The target was a DsbA family oxidoreductase from Pseudomonadota: MAVRLKIDFVSDVSCPWCVIGLRNLEAALDAIGDEIDATVRFNPFELNPDMPVEGVDRAEYFASKYRMPAEEAKARSDEIKARAEGTGFAMNAGPGFRVYNTFDAHRLLEWAVDEGRQRPLKHALFQAYFTDCRNIGDHETLADIAASVGLDRAKAMEVLTSGSYAGHVRAEQRHNRDRGIQSVPTIIINDIYVINGGQPAPTFEKALRHIAGEMSKPVSPLSAVPA

The starting binder was a nanobody, numbered sequentially along its chain: QVQLQESGGGTVQPGGSLKLSCSAAPESFSSFGSVGWFRQAPGQEREFVAGIYWSDGSTYYADSVKGRFTISRDNAMNAVYLQMNSVKAEDTAVYYCAASRLRFVPGIFVSNGYWGQGTQVTVSS

Structure prediction before any mutation:
């Protein structure tokens, strides 16, 4: 009988380590197979909540935000690119790549839960941003991405233009902030366990098997405190 | 805003013992799922040392310290301790107390949570 795990993947669409983390998590789940019945839900996190709609040149932004020398920033980007390509994911960012506001992308991801397409949309957003270098802050672009994964384009535009799911995104971010989530990627399992989401696949496999073993044990009825 | 404060660091000879303490304020440790110790040597990544799940008191350790270090708690004093025995030169590091509202997975570093400022432990003759 498979152990059920609820996996919350706290991430941002503009986060390159979140791409690597998701691919490693999926590889671990594939390796485990039937032993664990996992559901994956993506929780919003904004690395850059104050990012203007038009975005900022990535090199200029990282120099400002991290005060990192350009040579070091390039070396880190090259390392991340190589690691992502090692998982089969192409990152094609070069000169002129921009950092965009991700709030509306997160609103679309929340809508996609209700439509049963959140995980395909998450992958498509990563592809669109990191591989195709598209503006994931642009509503027309976001609606096209939603359509590419079988969501209704007109409904996606309605979500984007109406402000729908804004409160939900804010509430989810506040909830995770209140439970101490300060960085991404972060994996939360059964609302009990927390794992840094940048782990390699064998480490995720070990962690998931450990948690599944703990969840198979009888629950003590006297550990709860009544209201 | 919870603040964690370590104490008890210092210099100790190889084979000796040292006890570290961590306190929390204004919240009690009982509001957390995990409390643990991590360490960072110069030029190294921060690594897990020992942890305790607050609800059931179970403890877990990194392989490098198992059998030599003991984590414990005192609910009345709102404190967590790391008893370091049979110390080695490789134990030289800044030791950090950390707490999370969620449970850590044994042996896996987690950057999320609340951290103290650290206390230096130096193992030297």

Every structure and outcome here reflects a computed view of the interface, not a laboratory measurement.

The first design, R101D/N112L/Y114R, was predicted to lower affinity. In the binder's CDR3 loop, R101 had hydrogen-bonded to the backbone of target D178 and rested against R179; aspartate only grazed R179. Binder N112 had hydrogen-bonded to target Q182, S183 and T186, which a leucine side chain cannot do, and L112 lay against target V194 instead. Position 114 made little contact either way. The lost polar contacts were a plausible cause, and the starting sequence remained the working design.

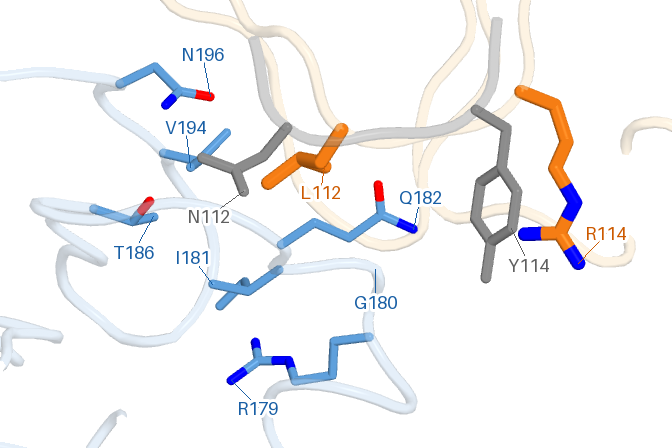
N112L and Y114R near target R179, Q182, T186 and V194, with old side chains in gray, new ones in orange and target residues in blue. Dashes in these pictures mark polar contacts in a single prediction; the description keeps to bonds found in a majority of the models.

The I108L/S111R/N112D mutations boosted predicted affinity for the target. Binder residue 108 moved from target T203 and A207 onto I195, while residue 111 exchanged a hydrogen bond to target S183 for one from its own backbone to N196. Binder D112 kept the bonds to target Q182 and S183 and added a backbone bond to N196. A carboxylate is a good acceptor for backbone amides and serine hydroxyls, which may suit this target loop, although no mutation was tested alone. All three entered the working design.

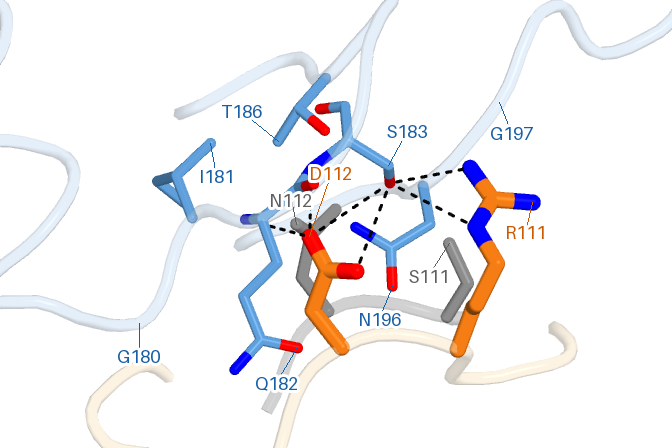
N112D and S111R beside target Q182, S183, T186 and N196.

In terms of predicted binding, Y60T/D112A made the binder far inferior to the working design. Position 60, in CDR2, had no lasting contact before or after. Alanine at 112, however, gave up all of the aspartate's interactions with target Q182, S183 and N196, and binder L102 lost touch with target R179. Removing the carboxylate was the likelier cause.

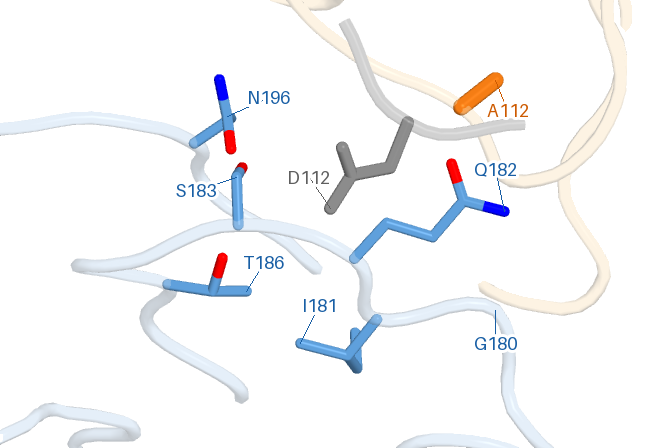
D112A beside target Q182, S183 and N196.

Following L102I/R103Y/F109S, the modelled complex showed severely impaired binding. Binder L102 had nestled among target R179, I188, I192 and V194. Binder R103 had paired its backbone with target I192 and V194, as neighbouring β-strands do, and hydrogen-bonded to Y193; binder F109 had no regular partner. The variant could not be placed reliably on the target, so disruption of this strand pairing was only an inference.

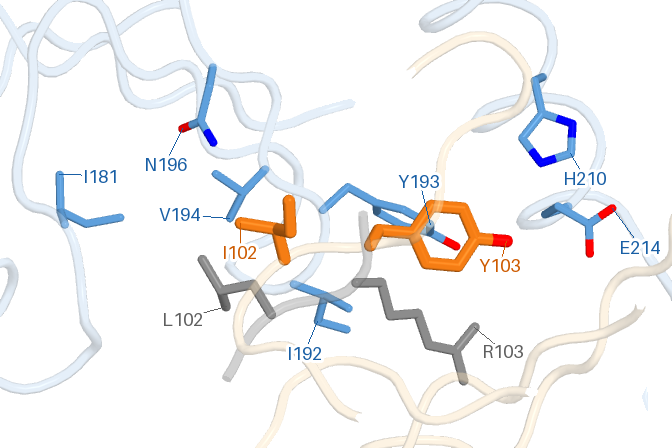
L102I and R103Y with target I192, Y193 and V194.

The F29L variant was expected to associate with the target about as readily as the working design. Neither phenylalanine nor leucine at this CDR1 position made a persistent contact, consistent with a tolerated hydrophobic swap away from the interface. The mutation was not carried forward.

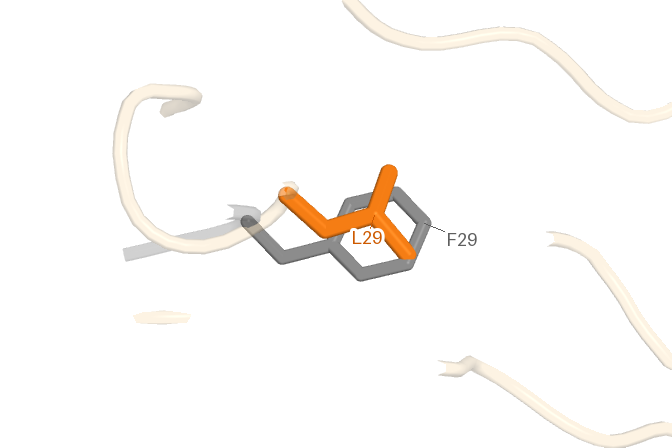
F29L, with no target residue close enough to be drawn.

Introducing Y53K/S55H/S100T into the binder sharply lowered its computed affinity. In CDR2, Y53 had leaned on target Y193, while binder S55 had no stable contact; in CDR3, S100 had only brushed target V194. Losing an aromatic contact, or crowding the base of CDR3 with a branched side chain, might have mattered, but there was no dependable bound structure to decide between these explanations.

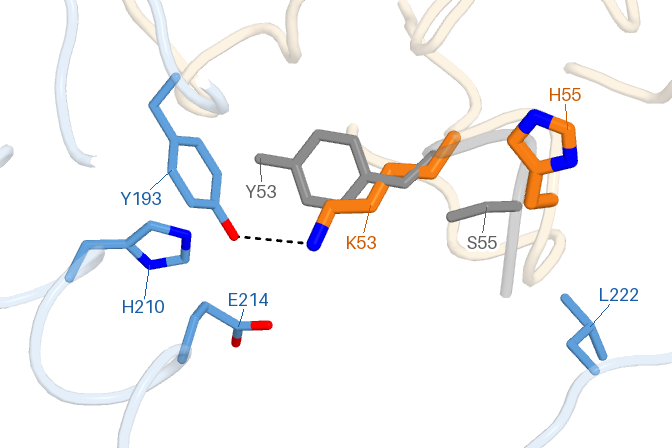
Y53K and S55H with target Y193, H210 and E214.

Variant G33A/F109T came out of the prediction as affinity-enhancing. Neither binder position engaged the target consistently before or after, and binder Y53 even lost its contact with target Y193. The contacts therefore did not explain the gain, though an effect on loop shape was possible. Both mutations joined the working design.

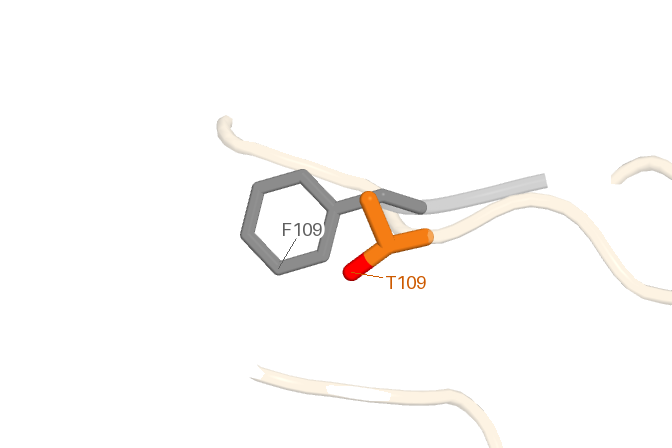
F109T, with no target residue near enough to appear.

The V105L/D112N/G113A mutations badly compromised predicted affinity. Leucine at binder position 105 still met target Y193 and I195 but traded A207 for I211, and neighbouring binder P106 came off target H210. Binder N112 retained hydrogen bonds to target Q182, S183 and N196, though without the negative charge. Binder A113 lost glycine's faint contacts, and R111 lost its backbone bond to target N196. Small changes in bulk and charge may together have unsettled the loop.

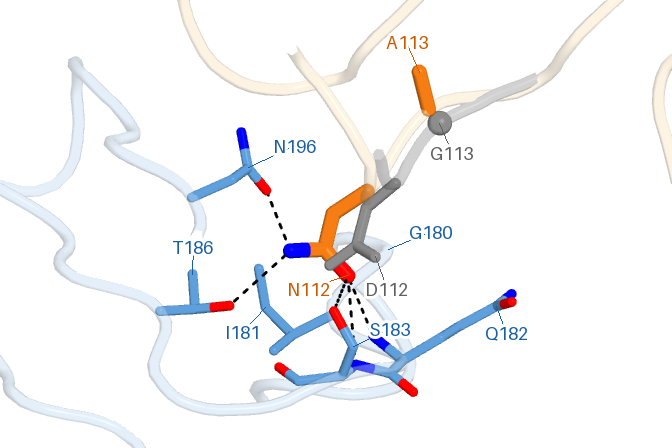
D112N and G113A beside target G180, Q182, S183 and N196.

For binding the target, V110P was predicted to make the binder superior to the working design. Valine and proline both merely skimmed target N196, so no new contact accounted for the result. Proline restricts backbone rotation and may have held CDR3 in a shape that presented R111 and D112 to the target. Because it was made alone, this mutation could be credited with the gain, and it was kept.

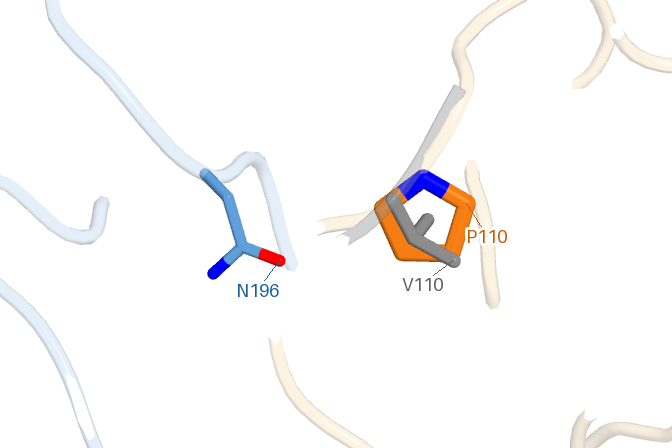
V110P next to target N196.

After Y53T/V105L/P110V, the complex showed much weaker binding in the prediction. Binder Y53 had been only marginally in touch with target Y193, whereas binder V105 had fitted against target Y193, I195 and A207. No trustworthy arrangement emerged for the variant. Undoing the favorable proline probably contributed, and the larger side chain at 105 may have added to the loss.

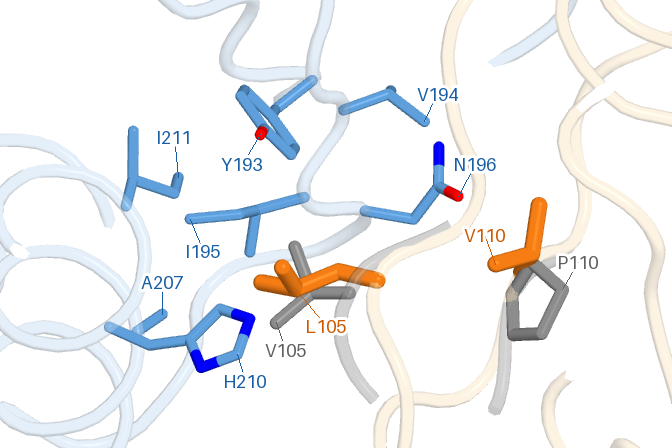
V105L and P110V with target Y193, I195, N196 and A207.

The L102N variant was predicted to associate far less readily than the working design. Of leucine's contacts with target R179, I188, I192 and V194, asparagine retained only V194. The binder shifted: its R103 lost the backbone bond to target V194, and its Y53 came against target Y193, H210 and E214. Since asparagine is close to leucine in size but polar, this single mutation suggested that the site needed a hydrophobic anchor, for which the new CDR2 contacts were no substitute.

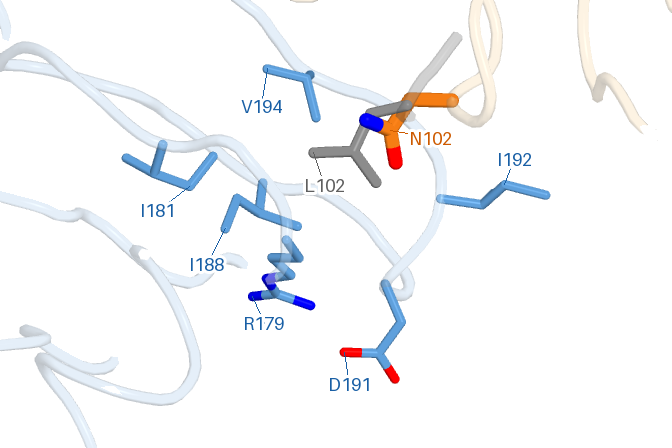
L102N among target R179, I188, I192 and V194.

Putting L102Y/R103D/D112N into the binder greatly reduced its expected affinity. These mutations altered the hydrophobic anchor, the residue paired with target I192 and V194, and the aspartate bonded to target Q182 and S183. Tyrosine may have been too bulky for the leucine's site, and aspartate too short to lie along target Y193 as arginine had. The variant's placement was too uncertain to check either idea.

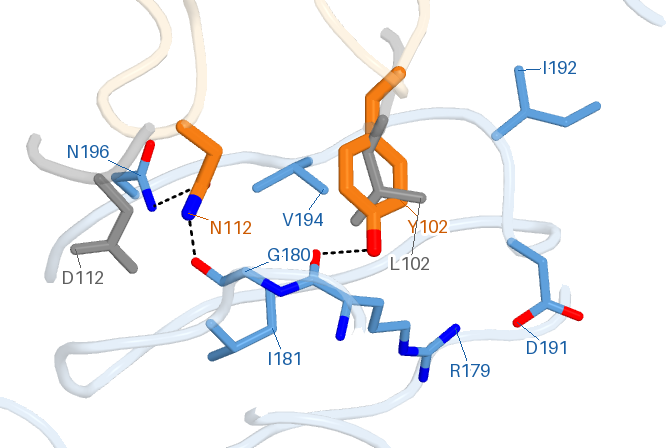
L102Y and D112N with target R179, I181, I192, V194 and N196.

Variant S34G/T109K/P110V was computed to be affinity-lowering. Binder position 34 stayed out of regular contact, and K109 and V110 scarcely reached target N196. The larger changes lay elsewhere: binder V105 left target Y193 and I195, and binder D112 no longer rested on target N196, while binder Y53 gained contacts with target Y193, H210 and E214. This fitted a role for proline in organizing CDR3, although the other mutations could have shared the responsibility.

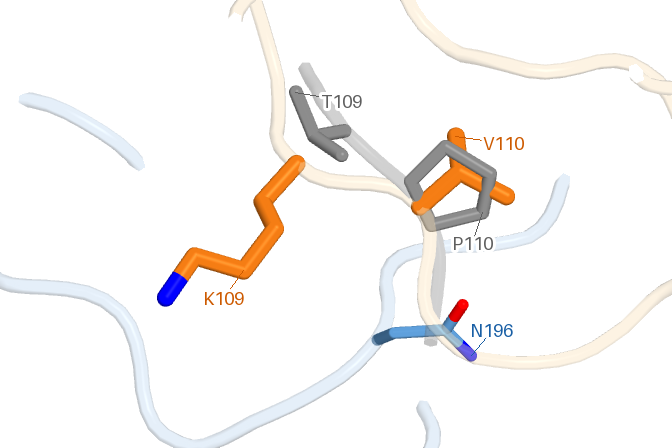
P110V and T109K near target N196.

The L108F mutation compromised modelled affinity for the target. Phenylalanine kept the leucine's contacts with target I195 and T203 and also reached A207. However, binder R103 lost its hydrogen bond to target Y193, and binder R111 and D112 lost their backbone bonds to target N196. The larger ring apparently gained local packing at the expense of the fit along the rest of the loop.

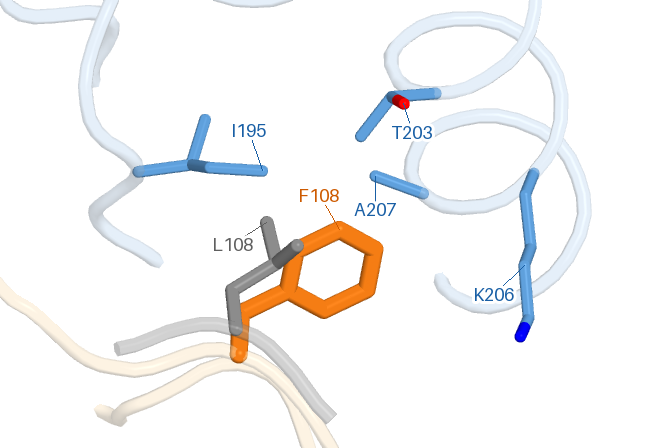
L108F against target I195, T203, K206 and A207.

As far as predicted binding went, R103N/D112N left the binder greatly inferior to the working design. Binder N103 preserved the backbone pairing with target I192 and V194 but lost the hydrogen bond to Y193. Binder N112 only rested against target Q182, its hydrogen bonds gone, and binder V105 slipped off target Y193 and I195. Backbone pairing alone seemed insufficient to hold the loop in place, although the two mutations' effects could not be separated.

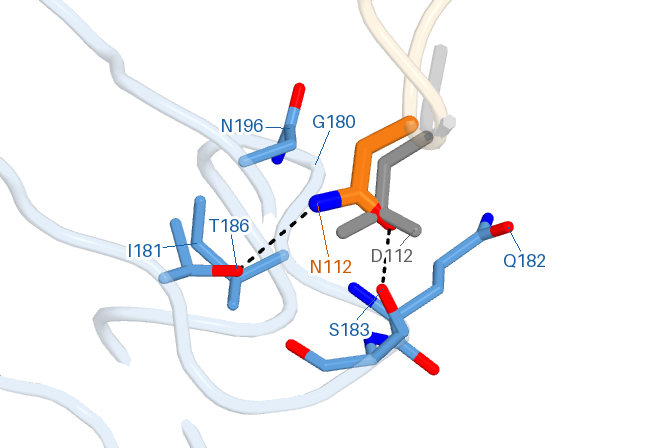
D112N beside target Q182, S183, T186 and N196.

The best design overall was the one obtained with V110P. It carried G33A/I108L/F109T/V110P/S111R/N112D, had a confidently modelled interface, and was predicted to bind far better than the starting nanobody.

Its sequence was: QVQLQESGGGTVQPGGSLKLSCSAAPESFSSFASVGWFRQAPGQEREFVAGIYWSDGSTYYADSVKGRFTISRDNAMNAVYLQMNSVKAEDTAVYYCAASRLRFVPGLTPRDGYWGQGTQVTVSS

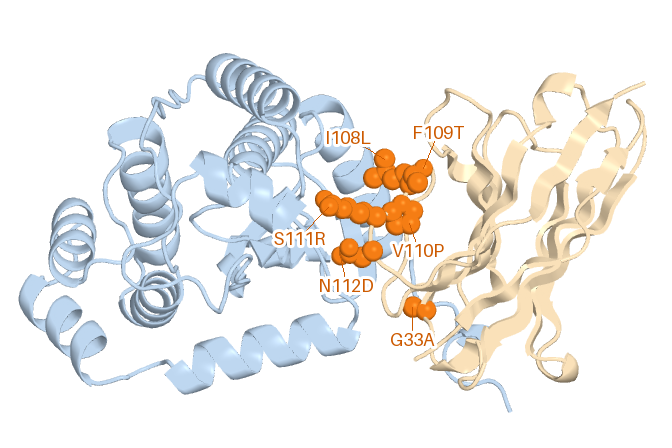
The whole final complex, with the target in pale blue, the binder in pale orange and the side chains that differ from the start as orange spheres.

Taken together, the predictions favored a binder whose CDR3 ran along the target strand from I192 to N196. They favored leucine at binder position 102, against target I188, I192 and V194, and arginine at 103, pairing with the strand and hydrogen-bonding to target Y193. Moderately sized aliphatic residues, binder V105 and L108, covered the surface around target I195, while binder R101 and P106 rested on target R179 and H210, respectively.

At the polar end of the site, the preferred combination was binder R111 and D112, meeting target Q182, S183 and N196. Every design that replaced this aspartate fared far worse, even with asparagine, though each also carried other mutations. Proline at 110 and the G33A/F109T pair helped with little or no direct contact, perhaps by shaping the loops. The predictions argued against a polar residue such as asparagine at 102 and a bulky ring at 108 and, less directly, against enlarging 105 or giving up R103, P110 or D112.